Side-chain replacements in a minibinder against a SUF system NifU family protein

The starting design is a 66-residue helical minibinder directed at a SUF system NifU family Fe-S cluster assembly protein from Pseudomonadota. All structures and binding outcomes here come from computation, not experiment.

Target sequence: MNAEHIESAAELRELYRELILDHARKPRHFGQLRDATHSANGINPLCGDNLNLDLAVGDGIIRDAAFEATGCAISVASASLMTDTIIGRTDHDALQWSDRVTTSLTSEDDTDAGDLGKLAALMGVRQFPSRIKCATLAWHALRNALRHEKLPASTE

Starting binder sequence: QEPNPDLTDPAAFRRWLELDEQIITAYEKRGGASESLLREFYDLAKENGLDQDVARTEAMLRRILQ

Modelled complex:
């Protein structure tokens, strides 16, 4: 992420809050793909989150992605940011992004998994254990979709 | 003045996450959350256009008002 004239950590955190809210209110790639090649469902029973992810993968590249979700705003924002990030990337790169994001959200150590770009906005939820599950759901669904898993992803 | 749209405000953002955590904890520990807690979260989510949070919380309120 390039926050052009961010002068302080407080300004960066404000931009991160704005980014989360924008993606929760106006999710990108919301819907279904007619020609999906890979799909997965993810469920977080405690929050009631339910997410369906469609991917169109060709020549090892994620050409398009779409999701539908019910549940909480954090899970929607995470899925929106995820689809916005992975379109145009190889399936291998997308799995690396999934590993970086989920590790950063769930790790006790302060391992910064490198430059997360806009996805750094999700790191504020680490303070709230139930929100971590909401934030990781889309990324688990991504992993399952790329590996052709038949069972719903779960954050339980 | 209009309701504060300001989940960009750090205290409001933290309150939003805290309320949701309290609701989840209440369901885990007690099988439900108080109407007042649900209404506070509902109002905050609605004022901020968080449609998924509104829908989820409305469903919870309907169950306790049956």
């Amino acid at each position: 992420m390039n926050a052009e004239h961010i002068e302080s950590a407080a300004e960066l955190r404000e931009l991160y809050r704005e980014l989360i809210l924008d993606h929760a209110r106006k999710p990108r790639h919301f819907g279904q793909l007619r020609d999906a090649t890979h799909s997965a469902n993810g469920i977080n029973p405690l929050c009631g989150d339910n997410l369906n992810l469609d991917l169109a993968v060709g020549d090892g590249i994620i050409r398009d992605a779409a999701f539908e979700a019910t549940g909480c705003a954090i899970s929607v924002a995470s899925a929106s940011l995820m689809t916005d990030t992975i379109i145009g990337r190889t399936d291998h790169d997308a799995l690396q992004w999934s590993d970086r994001v989920t590790t950063s959200l769930t790790s006790e150590d302060d391992t910064d998994a490198g430059d997360l770009g806009k996805l750094a906005a999700l790191m504020g939820v680490r303070q709230f254990p139930s929100r971590i599950k909401c934030a990781t759901l889309a990324w688990h669904a991504l992993r399952n979709a790329l590996r052709h898993e038949k069972l719903p992803a779960s954050t339980e | 003045q209009e309701p504060n749209p300001d989940l960009t405000d750090p205290a409001a953002f933290r309150r939003w996450l805290e309320l949701d955590e309290q609701i989840i904890t209440a369901y885990e520990k007690r099988g439900g959350a108080s109407e007042s807690l649900l209404r506070e979260f509902y109002d905050l989510a609605k004022e901020n256009g968080l449609d998924q949070d509104v829908a989820r919380t409305e469903a919870m309120l309907r169950r306790i008002l049956q």

The binder's first helix runs across the target from Arg17, past Ile74, Phe128 and Arg131, to Leu46. The loop before it rests on target Glu18 and Leu21. The second helix reaches target Arg25, and the third lies against the stretch from Gly71 to Val76.

Variant 1. In silico, the P10E variant's affinity improves over the starting design. Near the beginning of the first helix, glutamate packs against target Arg17, as proline did. The contacts alone do not explain the gain, but a negative charge plausibly suits a surface bearing Arg13 and Arg17. Glu10 is carried forward.

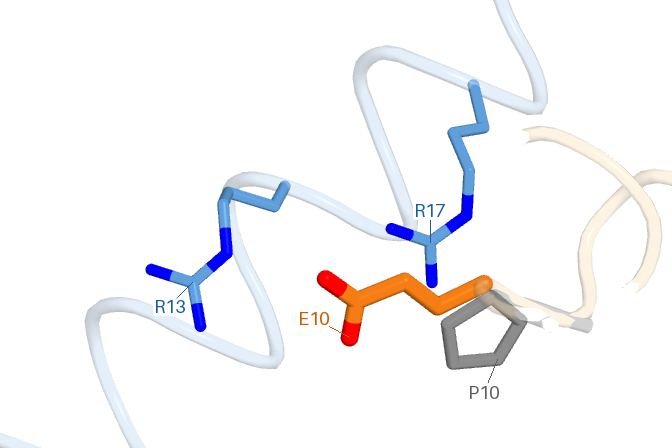
P10E beside target Arg13 and Arg17, with the old side chain gray, the new one orange and target residues blue. The close-ups each come from a single predicted structure, whose polar contacts are dashed; the text counts only contacts that most of the models share.

Variant 2. With F13Y, modelled binding rises. The ring, one turn further along the helix, stays against target Arg17 and trades Ile20 for Leu21, while binder Glu21 regains packing on target Phe128. The added hydroxyl makes no evident hydrogen bond, so the benefit may lie in how the ring sits. Tyr13 joins the running best.

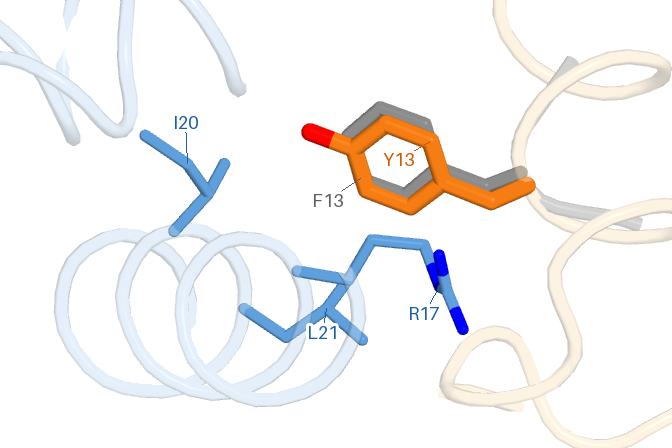
F13Y with target Arg17, Ile20 and Leu21.

Variant 3. For G49Y/Q52V, we would expect binding to be far weaker than the running best's. Loop residue Gly49 only grazed target Arg25, while Gln52, in the third helix, hydrogen-bonded to the backbone of target Ala24 and packed on Cys72, Ala73 and Val76. The variant cannot be placed reliably. Tyrosine may strain a loop that needs glycine's flexibility, or valine may be too short. Neither is kept.

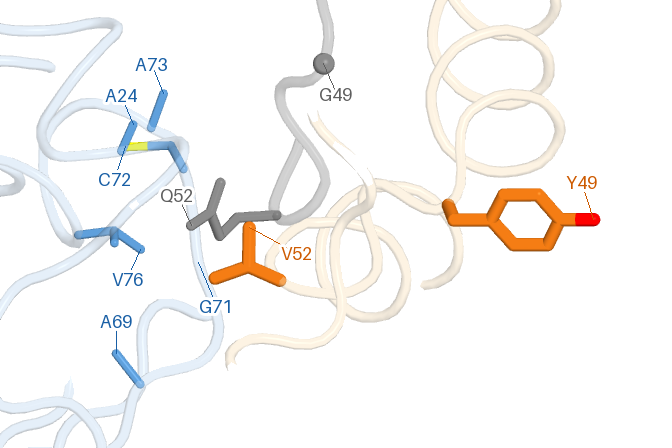
G49Y/Q52V near target Ala24, Cys72, Ala73 and Val76.

Variant 4. The predicted consequence of E10S/L17F is that binding worsens sharply. Serine all but loses touch with target Arg17. In the middle of the first helix, phenylalanine retains leucine's contacts with target Ile74, Phe128 and Arg131 and adds Val125. However, binder Trp16 leaves Ile74, and binder Glu21 loses its Phe128 packing and its bond to the Ser130 backbone. The larger ring may displace its neighbours, though the lost charge could also matter. The pair is discarded.

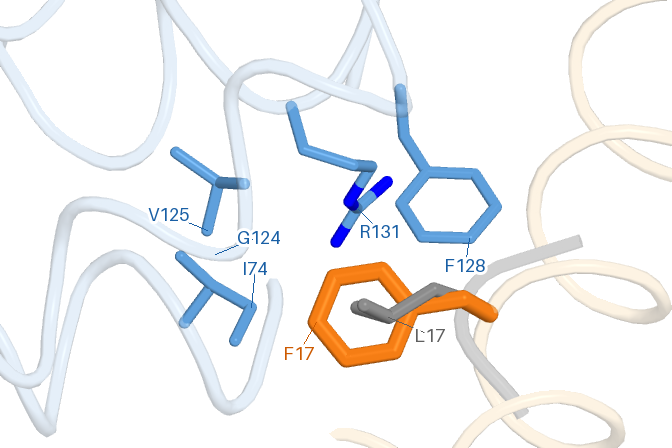
L17F among target Ile74, Val125, Phe128 and Arg131.

Variant 5. The computed affinity of L7H/L17Y, set against the running best, comes out far behind. Binder Leu7 lay on target Leu21, and binder Leu17 on Ile74, Phe128 and Arg131. No dependable complex emerges. Both replacements put polar rings on largely nonpolar contacts, and either could be responsible, so both leucines stay.

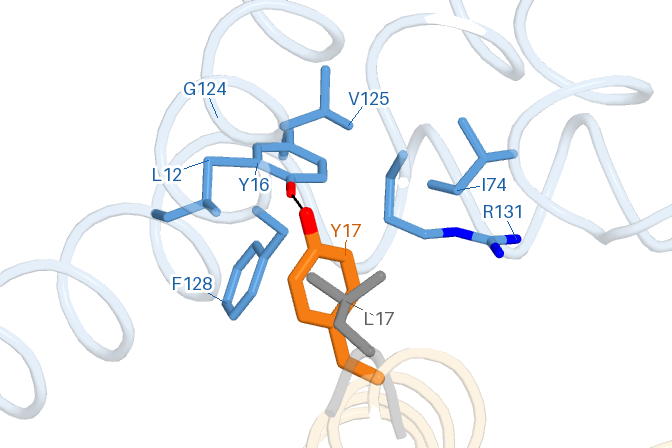
L17Y with target Ile74, Phe128 and Arg131.

Variant 6. In silico, the E21L variant's affinity declines steeply relative to the running best. Binder Glu21, in the first helix, packed on target Phe128 and hydrogen-bonded to both the side chain and backbone of Ser130. Leucine can form neither bond, and its variant has no reliable placement. This single replacement suggests that Glu21 is a polar anchor, and it is retained.

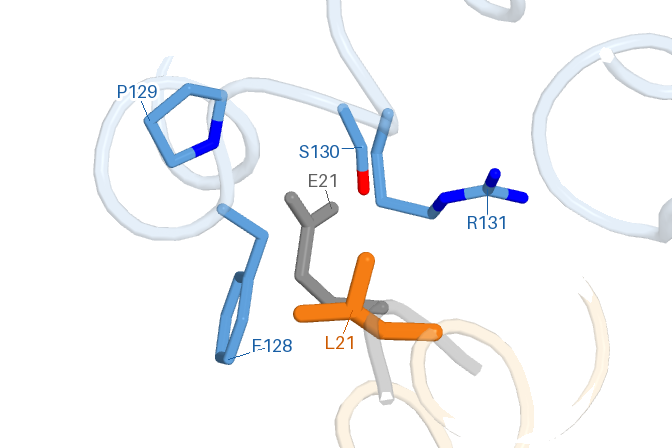
E21L beside target Phe128, Ser130 and Arg131.

Variant 7. With E10A/D53E, binding drops markedly in the model. Alanine scarcely reaches target Arg17. In the third helix, Glu53 preserves aspartate's packing and backbone hydrogen bond at target Ala73 and adds Cys72, while binder Asn48 gains a bond to target Arg25. These additions do not account for the decline, which may reflect the missing Glu10 or a poorer fit of the longer acid. Both replacements are dropped.

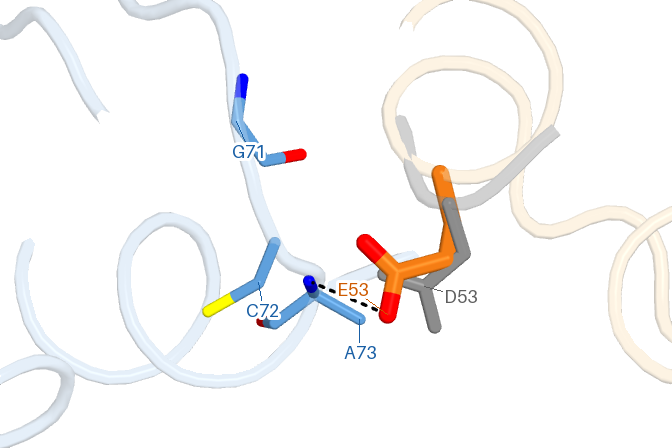
D53E against target Gly71, Cys72 and Ala73.

Variant 8. For D53M, we would expect far weaker binding than the running best's. Methionine cannot reproduce the carboxylate's hydrogen bond to the target Ala73 backbone, and the binder's position becomes uncertain. Since glutamate kept that bond in a variant that also fared badly, the site may want aspartate's short reach as well as its polarity. Asp53 stays.

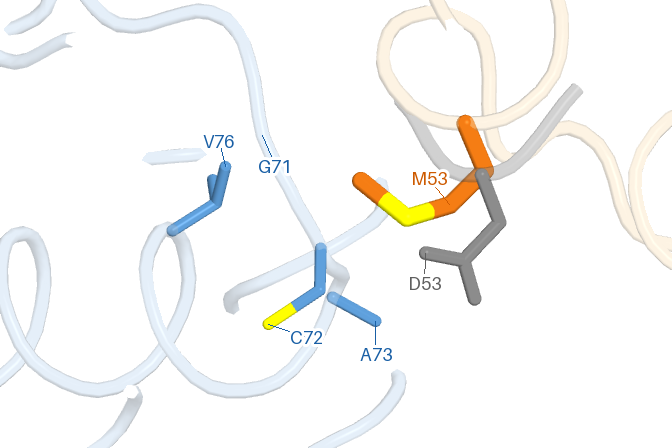
D53M near target Gly71, Cys72, Ala73 and Val76.

Variant 9. Under E10V/L50M, predicted binding worsens greatly. Binder Glu10 lay on target Arg17, and Leu50, in the loop before the third helix, on target Leu21 and Ala73. The model finds no convincing arrangement. Valine removes the charge and favors helices less, while methionine is more flexible than leucine. Their effects cannot be separated, and neither is adopted.

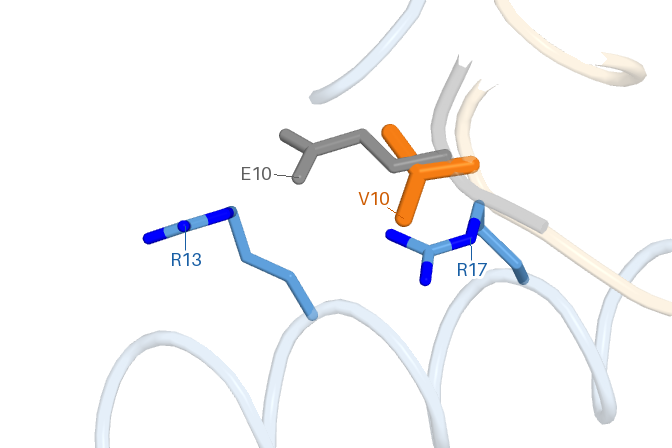
E10V, overlaid on the earlier design's pose, with target Arg13 and Arg17.

Variant 10. The modelled affinity of I24A/Q52I comes out ahead of the running best. In the first helix, alanine keeps isoleucine's contact with target Leu46 but gives up Cys47 and Ser130. Binder Ile52 packs on target Gly71, Cys72 and Val76, forgoing glutamine's Ala73 contact and its bond to the target Ala24 backbone. Binder Arg56 shifts its backbone partner from target Cys47 to Gly71. Less bulk at 24 and a nonpolar group at 52 may seat the helices better, although neither can be credited alone. Both are carried forward.

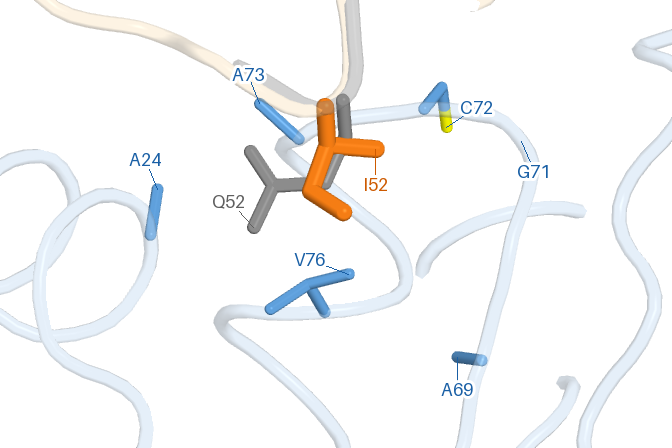
Q52I with target Ala24, Gly71, Cys72 and Val76.

Variant 11. In silico, the L7F/L50M variant's affinity falls far below the running best's. Both loop leucines rested on target Leu21, and no trustworthy complex forms without them. The replacements remain hydrophobic, so shape may matter here. L50M has now appeared in two unfavorable pairs, but never alone. The leucines are kept.

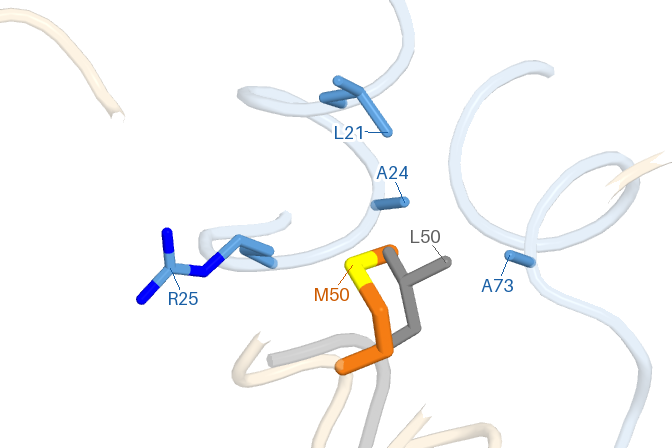
L50M near target Leu21, Ala24, Arg25 and Ala73.

Variant 12. With E10L/R56M, computed binding drops heavily. In the running best, binder Glu10 forms a salt bridge with target Arg13, and Arg56, in the third helix, packs on target Gly71 and Cys72 and bonds to the Gly71 backbone. The variant has no well-defined placement. Methionine would relieve Arg56's likely repulsion from target Arg131, but the pair sacrifices both polar links and is set aside.

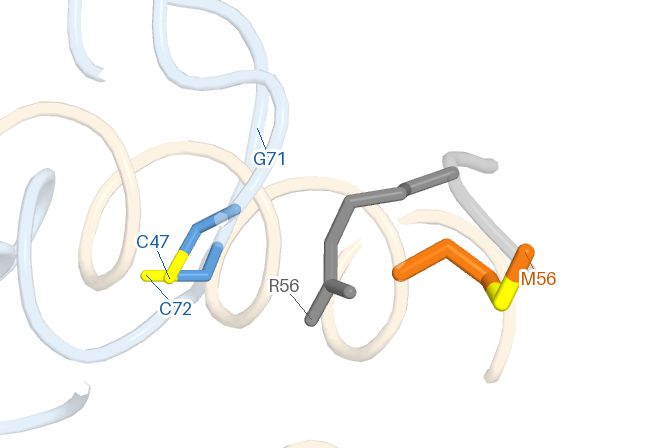
R56M, overlaid on the earlier design's pose, with target Cys47, Gly71 and Cys72.

Variant 13. For L7Q/E21R, we would expect binding to be much weaker than the running best's. Binder Glu21 by now adds a salt bridge with target Arg131 to its Ser130 bonds. Arginine would bring like charges together, while glutamine makes the contact with target Leu21 polar. No reliable complex results, in keeping with the earlier loss of Glu21, though L7Q may contribute. Neither is retained.

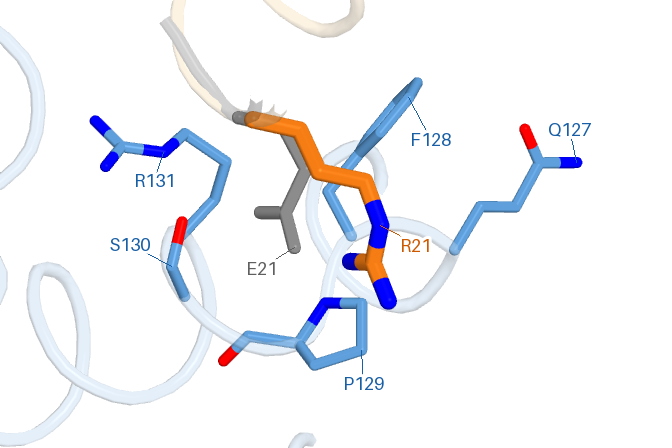
E21R, overlaid on the earlier design's pose, with target Phe128, Ser130 and Arg131.

Variant 14. The predicted effect of R56H is that binding worsens considerably. Histidine still packs on target Gly71 but loses Cys72, and bonds to the backbone of Cys47 instead of Gly71. The charge conflict with target Arg131 disappears, yet arginine's long reach seems to be worth more. Arg56 stays.

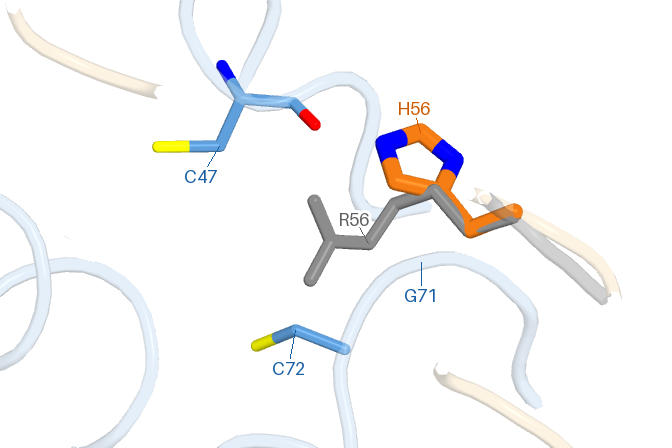
R56H beside target Cys47, Gly71 and Cys72.

Variant 15. The computed affinity of Y13K comes out far behind the running best. Binder Tyr13 lay against target Arg17, and with lysine the model cannot settle on a placement. A flat ring probably suits the arginine better than a flexible chain of like charge. Tyrosine is kept.

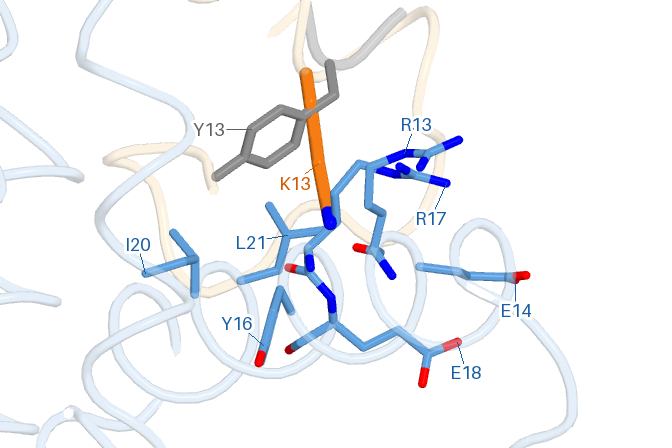
Y13K, overlaid on the earlier design's pose, with target Arg13, Arg17, Ile20 and Leu21.

Variant 16. In silico, the Y13F/E18P variant's affinity declines sharply relative to the running best. Binder Tyr13 packed on target Arg17 and binder Glu18 on target Phe128, but the variant's position is unresolved. Phenylalanine, though less favorable, was tolerated in the starting design, so the likelier cause is proline disrupting the middle of the first helix. The pair is not adopted.

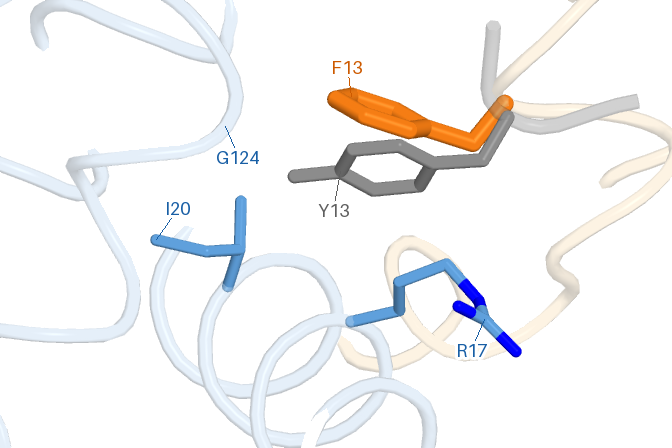
Y13F, overlaid on the earlier design's pose, with target Arg17, Ile20 and Gly124.

The best design overall is variant 10, which carries P10E/F13Y/I24A/Q52I. Its interface is modelled with confidence, and it is predicted to bind far better than the starting design.

Final binder sequence: QEPNPDLTDEAAYRRWLELDEQIATAYEKRGGASESLLREFYDLAKENGLDIDVARTEAMLRRILQ

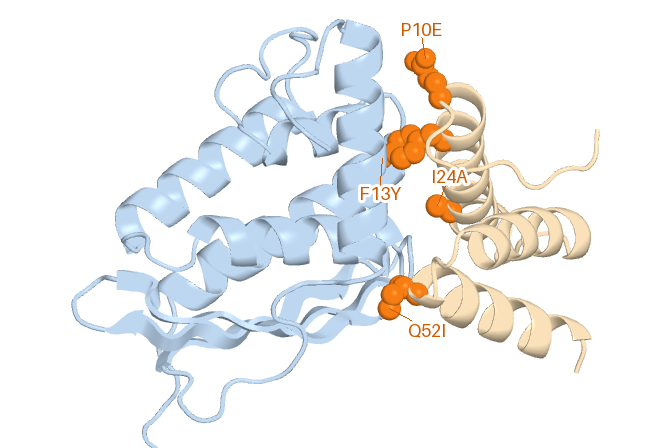
The final complex, with the target pale blue, the binder pale orange and side chains that differ from the start as orange spheres.

The predictions favor a binder that meets this target's arginines with acids: Glu10 at target Arg13, and Asp20 and Glu21 at target Arg131, with Glu21 also bonding to Ser130. They favor tyrosine at binder position 13 against target Arg17, and Asp53 and Arg56 to engage the target backbone at Ala73 and Gly71. Nonpolar contact comes from binder Leu7, Trp16 and Leu50 around target Leu21, and from binder Leu17 against target Ile74 and Phe128. Alanine at binder position 24 and isoleucine at 52 are favored as a pair.

The clearest replacements to avoid are leucine at binder position 21, methionine at 53, histidine at 56 and lysine at 13. On the weaker evidence of paired replacements, the predictions also discourage rings at 7, 17 and 49, methionine at 50, losing the charge at 10, and proline in the middle of the first helix.